# Antibody mutations at a glycine-rich loop of a DUF6966 protein

A methionine flanked by glycines stands out at this site on a DUF6966 domain-containing protein from Hyphomicrobiales. The binder is an antibody Fv. All structures and binding effects here are computed from a model's assessment of the interface, not measured.

Target: MPLHPDILRFASALRELETHLCANDAPHWAHHIARCAASIEQSDYYGVERFLGLFGGMGSLNDLILHRNGQMLTTENDELRTLLTRSYEMADALRRERL

Starting Fv: VH: QVQLVQSGAEVKKPGASVKVSCKASGYTFTNYFIHWVRQAPGQGLEWMGWINPYSGETNYTQMFQGRVTMTRDTSISTAYMEVSRLRSDDTAVYYCARSAFLSDSHGLKVVWGKGTTVTVSS VL: QSALTQPPSASGSPGQSVTISCTGTSSDVGGGAIFSWYQQHPGKAPKLMIYEDSRRPSGVPDRFSGSKSGNTASLTVSGLQAEDEADYYCSSGGDDGTSVFGGGTKLTVL

Folding the sequences together gives this model.
């Protein structure tokens, strides 16, 4: 059964986020994102709730800062914020539509 | 070595505004988020919001949306939190905290200021 | 998380173990939510004790441990010592990238 276009777009956004995290020394968070993406790709709505649950607390995904050799990666953090915002908005829309 | 120094205690009347400062030292200010958390007398901790000092981006809890403004001045490594239209139930200790999950160390680092007491009374 | 429920108090004798629970709402249940625990002594700022459900920051003794099962996070303090007497707060994500603290638990060492 083919996935709904909105679910496909969200899964793609999560895989883009995962790739960015892997490229920038954040394999721990990349692993969390990959688990969410895998669930979504299998039509498991719980992937939406899992992703949203990675945000909010102090020390959550919101507090991730990409560094290399003790230096902040300016361009890569700007891209991270863009990817996180987009992915969060997609997840929140899917949550609202299910309700 | 890492330190957050907050401005002194404030006494305000209902309807006024208060602006609390949080000066960072011992690290690169723009590299880490600043969170604001308050605690009313005898009550628990209440998260208010964060600011990313690099970009100026903010996020506030719904309860404070429209009443709180978080800003920063990167030239003096200082974050600010302002609450407007104060009520007596805004009486609390207001904390700033630096929170960052650093990708290259895989660890969470949280440093707290000592708090700023704001009293709102008529 | 829209709310986190903790017992208001807990107690134990020196050397014993105490577990403090933190229960989220049903919409927050499952493996997605990530919990932290903070200790606060009177008149002091909070201190991070546990993050990512069970990880300890450097300098936190290993007698503090965290776990999560279903919609409930737990902080266990083993080998209770007098200095463990404090308030303990759990924290997790709220709506829209925000944060939530539990109501707090006053731990008394008898």
């Amino acid at each position: 059964m083919p996935l709904h276009p909105d679910i496909l777009r969200f899964a793609s956004a999560l895989r883009e986020l995962e790739t960015h995290l892997c490229a920038n020394d954040a394999p721990h968070w990349a692993h969390h994102i990959a688990r969410c993406a895998a669930s979504i790709e299998q039509s498991d709505y719980y992937g939406v709730e899992r992703f949203l649950g990675l945000f909010g607390g102090m020390g959550s995904l919101n507090d991730l800062i990409l560094h290399r050799n003790g230096q902040m990666l300016t361009t890569e953090n700007d891209e991270l914020r863009t990817l996180l915002t987009r992915s969060y908005e997609m997840a929140d829309a899917l949550r609202r539509e299910r309700l | 070595q890492v330190q957050l120094v907050q401005s002194g205690a404030e006494v305000k009347k209902p309807g006024a505004s208060v602006k609390v400062s949080c000066k960072a030292s011992g690290y690169t200010f723009t590299n880490y988020f600043i969170h604001w958390v308050r605690q009313a007398p005898g009550q628990g901790l209440e998260w208010m919001g964060w600011i990313n000092p690099y970009s100026g981006e903010t996020n506030y809890t719904q309860m404070f949306q429209g009443r709180v403004t978080m800003t920063r001045d990167t030239s003096i490594s200082t974050a600010y939190m302002e609450v407007s239209r104060l009520r007596s139930d805004d009486t609390a200790v207001y904390y700033c905290a630096r929170s960052a999950f650093l990708s290259d160390s895989h660890g969470l680092k949280v440093v707290w200021g000592k708090g700023t007491t704001v009293t709102v009374s008529s | 998380q829209s709310a986190l429920t903790q017992p208001p108090s807990a107690s134990g004798s020196p050397g014993q173990s105490v577990t403090i629970s933190c229960t989220g709402t049903s919409s927050d249940v499952g493996g997605g939510a990530i919990f932290s625990w903070y200790q606060q002594h009177p008149g002091k700022a909070p201190k991070l004790m546990i993050y990512e459900d069970s990880r300890r920051p450097s300098g936190v003794p290993d007698r503090f441990s965290g776990s999560k099962s279903g919609n409930t996070a737990s902080l266990t303090v083993s080998g209770l010592q007098a200095e463990d007497e404090a308030d303990y707060y759990c924290s997790s994500g709220g709506d829209d990238g925000t944060s939530v603290f539990g109501g707090g638990t006053k731990l008394t060492v008898l």

The prefixes H: and L: mark the binder's heavy and light chains, and target residues have none. Numbering is sequential along each chain.

## Step 1

Problem: L:Ser27, in CDR-L1, has no stable target contact. What does tryptophan in its place do?

Solution: Predicted binding is about the same, so the starting design remains the current lead. Even this large ring finds no lasting partner.

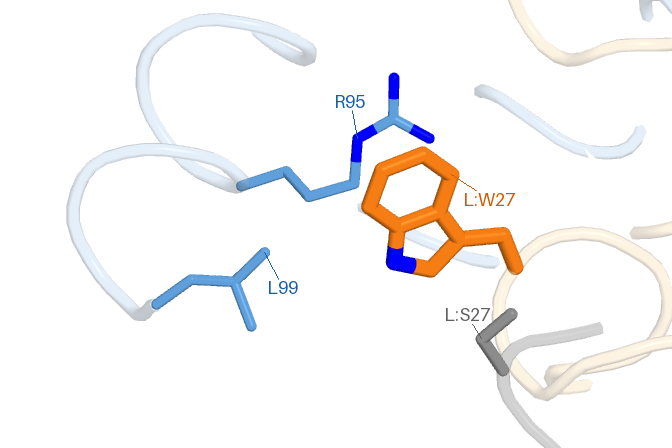
Tryptophan (orange) in place of L:Ser27 (gray), with target Arg95 and Leu99 (blue). Here and below, any dashes link polar atoms that lie close in one sampled model; the text goes by what most predictions agree on, which may be fewer bonds.

## Step 2

Problem: H:Phe101, in CDR-H3, rests against Trp29 and Leu64 and forms backbone hydrogen bonds with Asp63 and Ile65. How does tryptophan in its place fare?

Solution: Computed binding hardly moves, and phenylalanine stays. Tryptophan preserves those contacts and adds His28, suggesting that either aromatic ring fits.

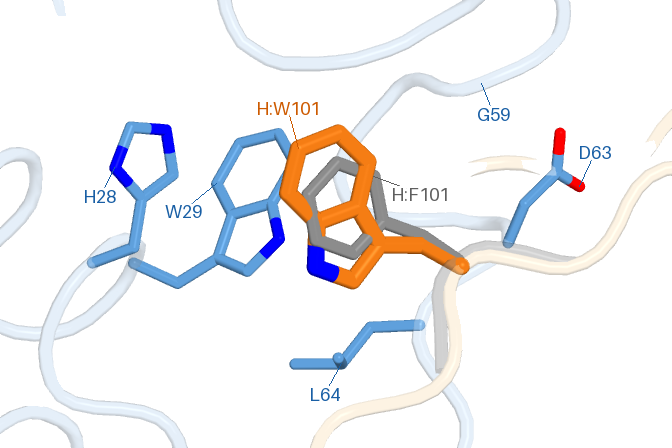
Tryptophan in place of H:Phe101, with His28, Trp29 and Leu64.

## Step 3

Problem: H:Ser99, in CDR-H3, hydrogen-bonds to Asp63 and the Gly59 backbone. What happens with arginine in its place?

Solution: Predicted binding is far weaker, and the mutation is dropped. The complex cannot be modelled confidently. Arginine could in principle pair with Asp63, but it probably lacks room here.

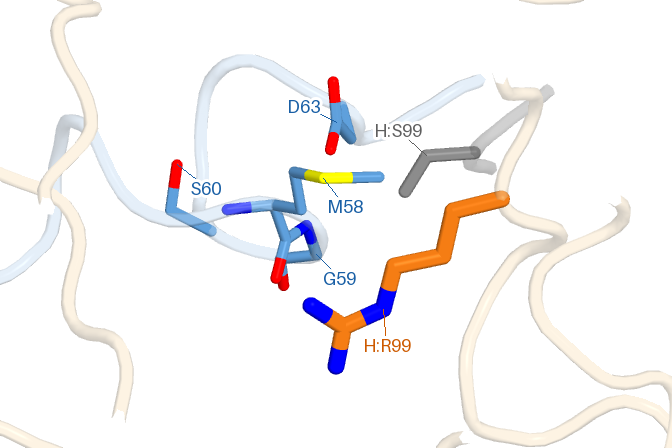
Arginine in place of H:Ser99, overlaid on the earlier pose beside Gly59 and Asp63.

## Step 4

Problem: Arginine in place of H:Ser99 now accompanies asparagine in place of H:Leu108 (CDR-H3, touching Gly59) and arginine in place of L:Ile34 (CDR-L1, touching Trp29 and Leu54). What follows?

Solution: Computed binding goes down sharply, so the current lead stands. No reliable pose emerges. H:Arg99 alone causes such a drop, which leaves the other mutations' effects unknown.

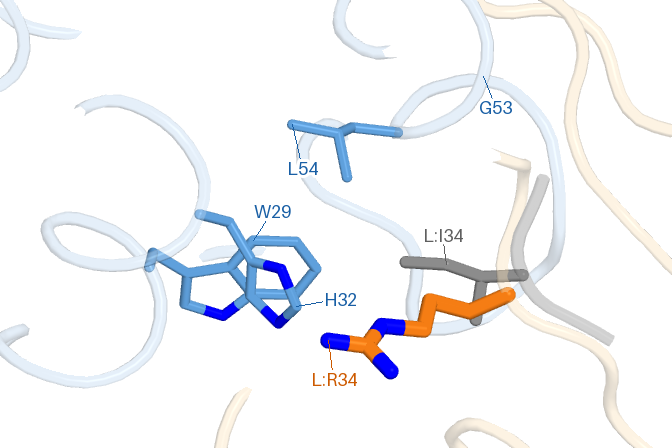
Arginine in place of L:Ile34, overlaid on the earlier pose beside Trp29 and Leu54.

## Step 5

Problem: What about lysine in place of H:Ser99, the partner of Gly59 and Asp63?

Solution: This is expected to be a much weaker binder, and serine stays. The pose is again uncertain. Both long, positive side chains seem to crowd a spot suited to a small hydroxyl group.

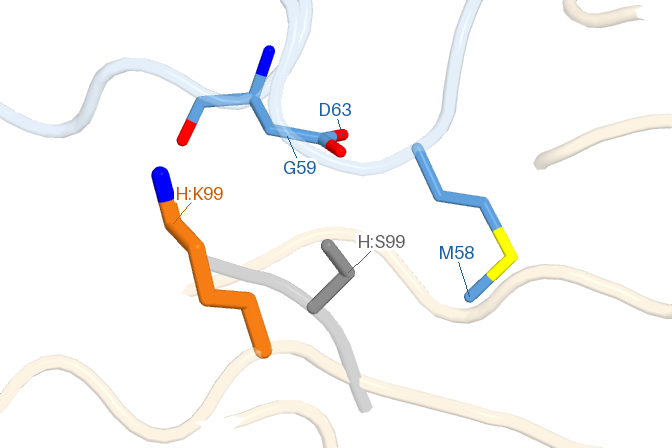
Lysine in place of H:Ser99, overlaid on the earlier pose beside Met58, Gly59 and Asp63.

## Step 6

Problem: H:Asn31, in CDR-H1, touches Met72. What does tyrosine in its place change?

Solution: Predicted binding stays level, and the mutation is not kept. Tyrosine contacts Met72, Asn77 and Asp78 and hydrogen-bonds to Asp78 and the Thr74 backbone. Why these additions bring no gain is unclear.

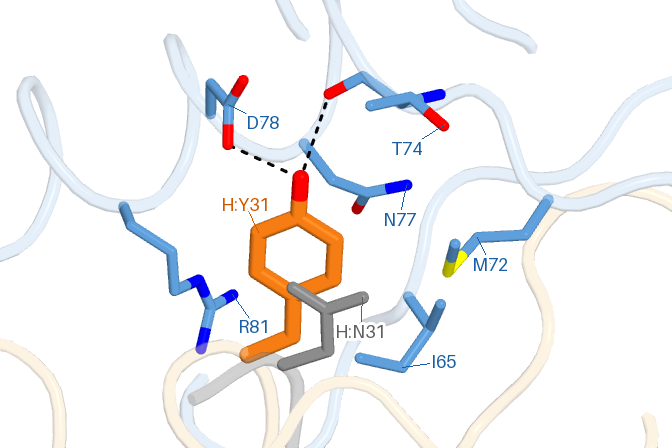
Tyrosine in place of H:Asn31, with Met72, Thr74, Asn77 and Asp78.

## Step 7

Problem: H:Phe33, in CDR-H1, lies against Asn62. How does glutamate in its place fare?

Solution: Computed binding goes down, so phenylalanine remains. Glutamate hydrogen-bonds to Asn62 but sits near the negative Asp63. Repulsion and lost ring packing probably outweigh both that bond and a new one from the L:Asp95 backbone to Arg95.

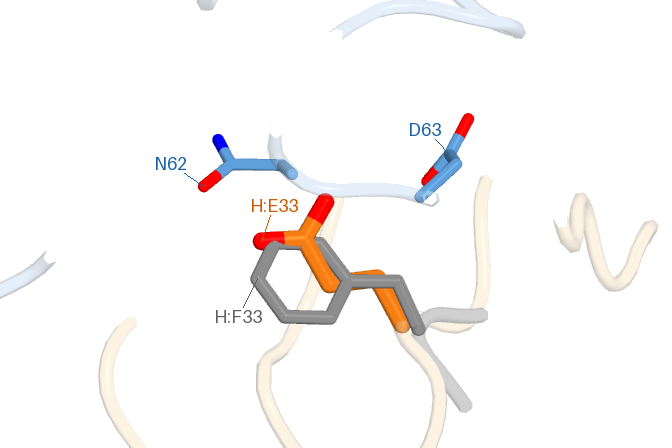
Glutamate in place of H:Phe33, with Asn62 and Asp63.

## Step 8

Problem: H:Leu108 contacts Gly59. What is the effect of tyrosine in its place?

Solution: Predicted binding is essentially unchanged, as is the current lead. Tyrosine touches and hydrogen-bonds to Asp63 and the Gly59 backbone, while Gly57 trades contact with L:Ser99 for H:His35. The new bonds may only repay the cost of displacing water.

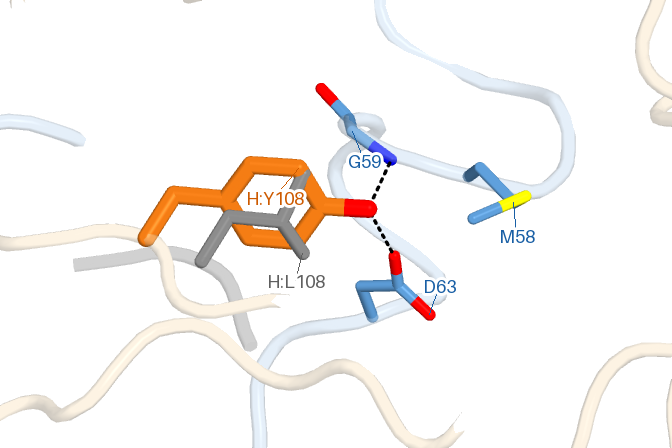
Tyrosine in place of H:Leu108, with Met58, Gly59 and Asp63.

## Step 9

Problem: This step puts valine in place of L:Ala33 (CDR-L1, grazing Gly53), asparagine in place of L:Gly97 (CDR-L3, backbone bonded to Tyr88) and glutamate in place of L:Ser99 (CDR-L3, touching Gly57). What results?

Solution: Predicted binding is stronger, and all three mutations enter the current lead. L:Asn97 gives up Tyr88, meets Phe55 and hydrogen-bonds to Asn62 and the Gly56 backbone. L:Glu99 keeps Gly57 and bonds to the Met58 backbone. L:Val33 has no stable contact, and L:Ile34 loses Trp29. Glycine-rich loops leave their backbone accessible to polar side chains, which may explain the gain, though no mutation can be credited alone.

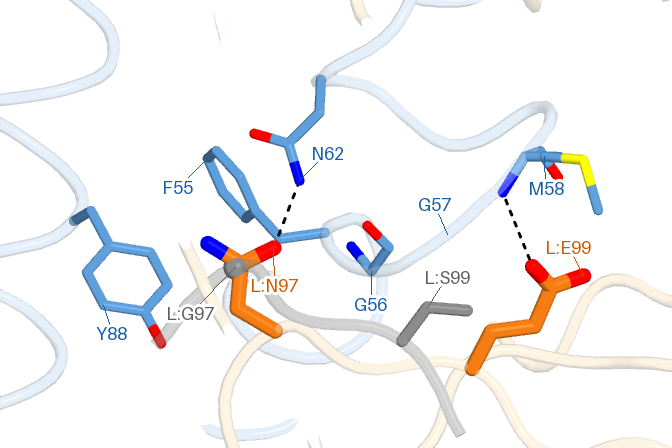
Asparagine in place of L:Gly97 and glutamate in place of L:Ser99, with Phe55 through Met58 and Asn62.

## Step 10

Problem: L:Asp95, in CDR-L3, has no lasting target contact. What does serine in its place do?

Solution: Computed binding goes up, and serine is carried forward. It makes no stable contact either, so contacts do not explain the result. Removing a charge might help the loop settle.

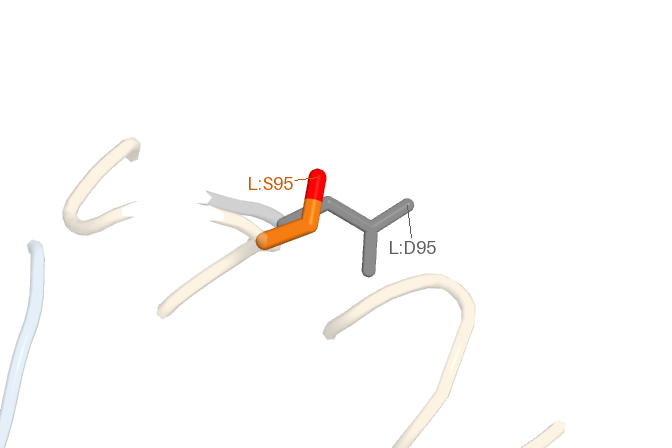
Serine in place of L:Asp95, with no target residue near enough to show.

## Step 11

Problem: L:Ser27 now brushes Arg95. What happens with threonine in its place?

Solution: Predicted binding is similar, and serine stays. Threonine has no persistent partner, and L:Glu52 stops packing against His32. As in step 1, the position appears peripheral.

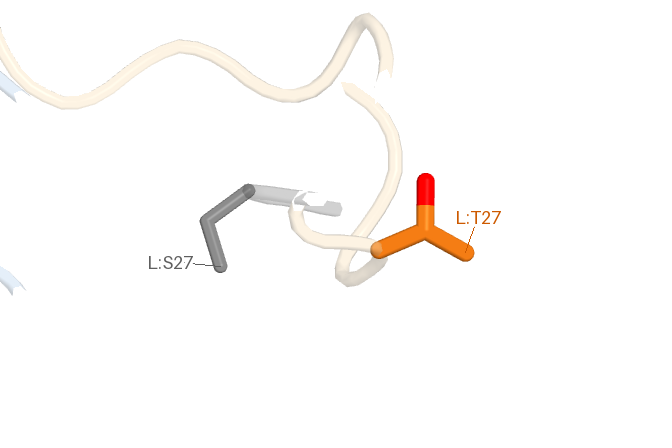
Threonine in place of L:Ser27, with no target residue near enough to show.

## Step 12

Problem: Consider serine in place of H:Asn52 (CDR-H2, grazing Ile65), tryptophan in place of H:Phe101 (now against His28) and lysine in place of L:Glu99 (engaging Gly57 and Met58). How does the combination fare?

Solution: It is expected to be a far weaker binder and is discarded. Neither H:Ser52 nor L:Lys99 holds a contact, and the pose shifts. H:Trp101 adds contacts with Trp29 and Asp63 through Ile65, but CDR-H1 releases His67 and Gly70. Lysine cannot accept a backbone hydrogen bond as glutamate can, making it a plausible but unproven cause.

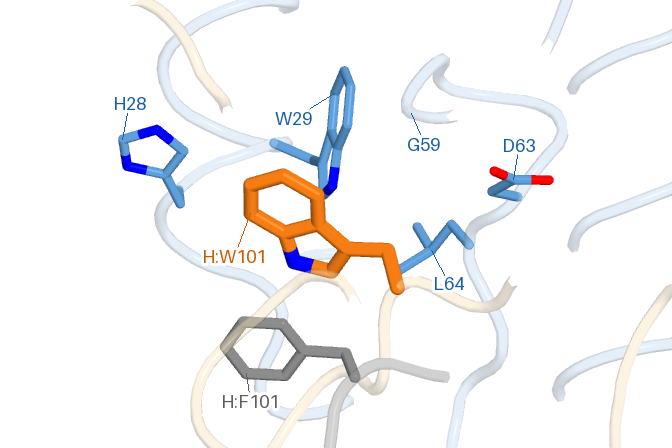
Tryptophan in place of H:Phe101, with His28, Trp29, Asp63 and Leu64.

## Step 13

Problem: L:Ile34 now sits against Gly53 and Leu54. What does leucine in its place do?

Solution: Predicted binding is stronger, making this the current lead. Leucine only grazes those residues and L:Val33 loses a contact with Gly53, but the L:Gly31 backbone gains a hydrogen bond to Tyr46. The different branching may let CDR-L1 sit more favorably.

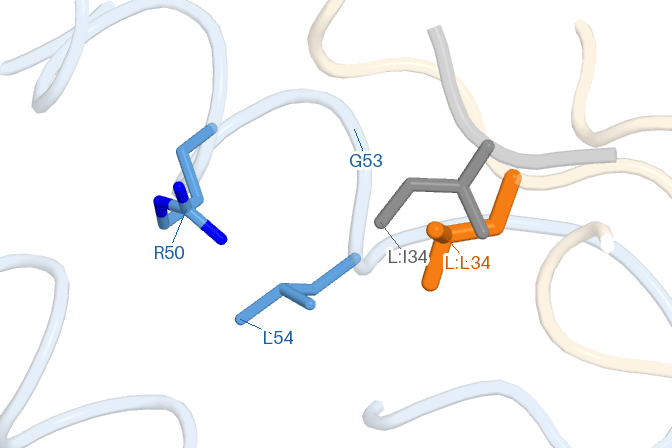
Leucine in place of L:Ile34, with Arg50, Gly53 and Leu54.

## Step 14

Problem: This step combines lysine in place of H:Tyr32 (CDR-H1, touching and bonded to His67), tyrosine in place of H:Phe33 (against Asn62, Asp63 and Ile65) and valine in place of L:Gly31 (backbone bonded to Tyr46). What follows?

Solution: Computed binding goes down steeply, and none is kept. H:Lys32 loses His67 and merely brushes Ile65, while L:Val31 loses Tyr46. H:Tyr33 retains the ring contacts and bonds to the Asn62 backbone. New packing by L:Val29 and L:Val33 apparently cannot offset the losses.

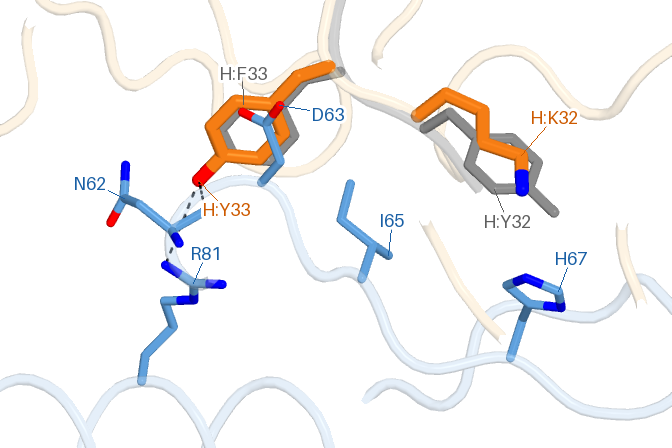
Lysine in place of H:Tyr32 and tyrosine in place of H:Phe33, with Asn62, Ile65 and His67.

## Step 15

Problem: What does tyrosine in place of H:Phe33 do alone, where the ring meets Asn62, Asp63 and Ile65?

Solution: Predicted binding holds steady, and phenylalanine is retained. Tyrosine packs similarly and adds a bond to the Asn62 backbone. The drop in step 14 therefore probably involves H:Lys32, L:Val31 or both.

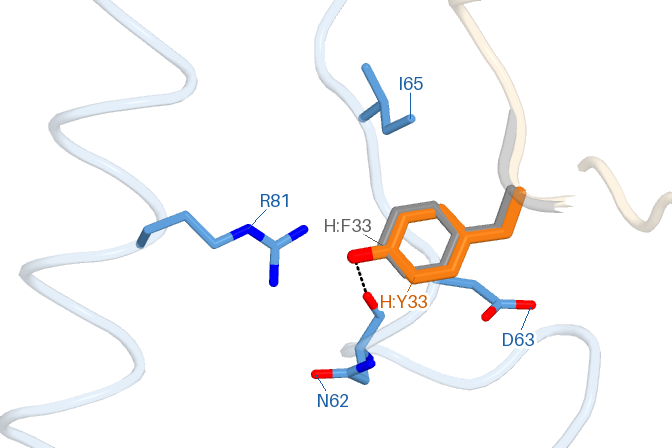
Tyrosine in place of H:Phe33, with Asn62, Asp63 and Ile65.

## Step 16

Problem: L:Gly93, in CDR-L3, lightly touches Phe55, Gly56 and Gly57. What happens with phenylalanine in its place?

Solution: Predicted binding is weaker, so glycine stays. The ring contacts Phe55 through Ser60, but the pose moves and CDR-H1 loses its bonds to His67 and Gly70. The added bulk seems to displace the binder.

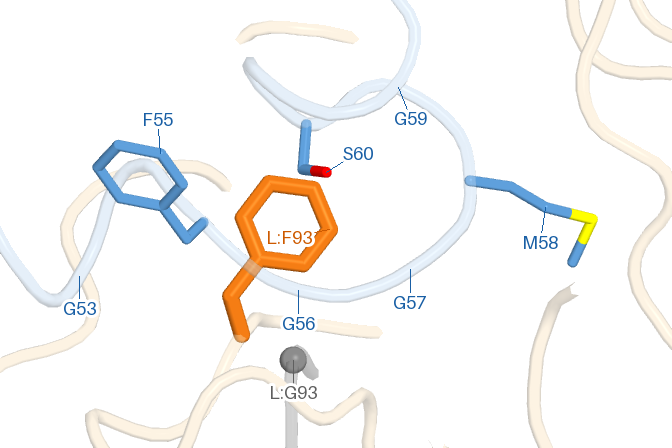
Phenylalanine in place of L:Gly93, with Phe55 through Ser60.

## Step 17

Problem: Take isoleucine in place of H:Tyr32 (bonded to His67), proline in place of H:Asp104 (CDR-H3, no stable contact) and serine in place of L:Asn97 (touching Phe55, bonded to Asn62). What results?

Solution: This is expected to be a much weaker binder, and the current lead stands. H:Ile32 and L:Ser97 only skim the target, H:Pro104 finds no steady partner, and H:Asn31 loses its bond to Gly70. Lost hydrogen bonds are a likely cause, though proline could also distort CDR-H3.

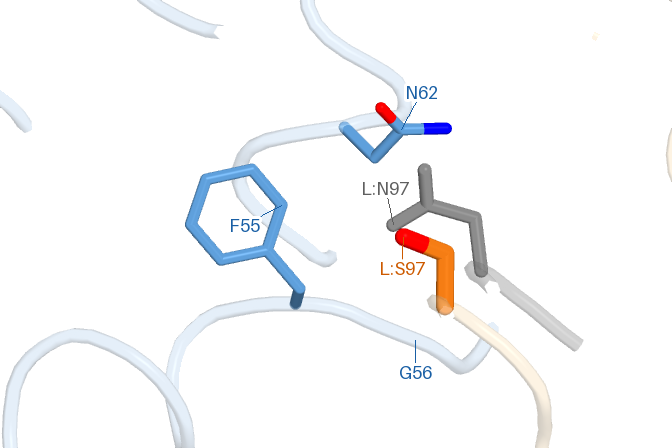
Serine in place of L:Asn97, with Phe55, Gly56 and Asn62.

## The resulting design

The best design comes from step 13, with predicted binding far stronger than at the start. It carries L:Val33, L:Leu34, L:Ser95, L:Asn97 and L:Glu99.

Final Fv: VH: QVQLVQSGAEVKKPGASVKVSCKASGYTFTNYFIHWVRQAPGQGLEWMGWINPYSGETNYTQMFQGRVTMTRDTSISTAYMEVSRLRSDDTAVYYCARSAFLSDSHGLKVVWGKGTTVTVSS VL: QSALTQPPSASGSPGQSVTISCTGTSSDVGGGVLFSWYQQHPGKAPKLMIYEDSRRPSGVPDRFSGSKSGNTASLTVSGLQAEDEADYYCSSGGSDNTEVFGGGTKLTVL

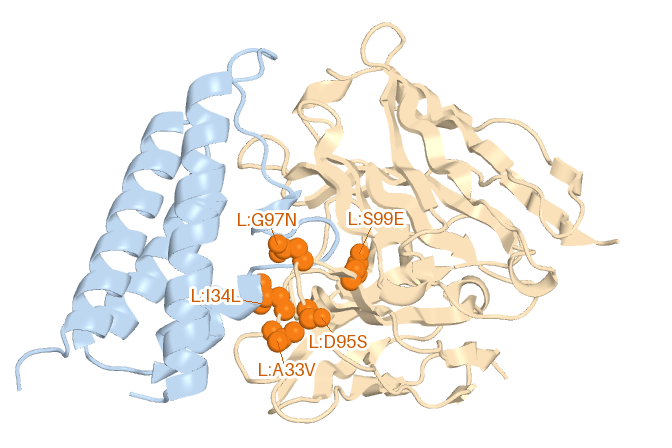
The final complex, with the target pale blue, the binder pale orange and the mutated side chains as orange spheres.

## What this target wants

The predictions favor surrounding Met58 with H:His35, H:Trp112 and L:Tyr38 while hydrogen-bonding to its loop and nearby residues. Small H:Ser99 serves Gly59 and Asp63, and polar L:Asn97 and L:Glu99 serve Asn62 and the Met58 backbone.

Around this core, they favor aromatic rings: H:Tyr32 at His67, H:Phe33 at Asn62 and Ile65, and H:Phe101 at His28 and Trp29. L:Leu34 and L:Ser95 appear to help indirectly.

They disfavor long, positive side chains in place of H:Ser99, a negative charge in place of H:Phe33 and a bulky ring in place of L:Gly93. Extra contacts alone do not ensure stronger predicted binding, especially when CDR-H1 loses its hold on His67.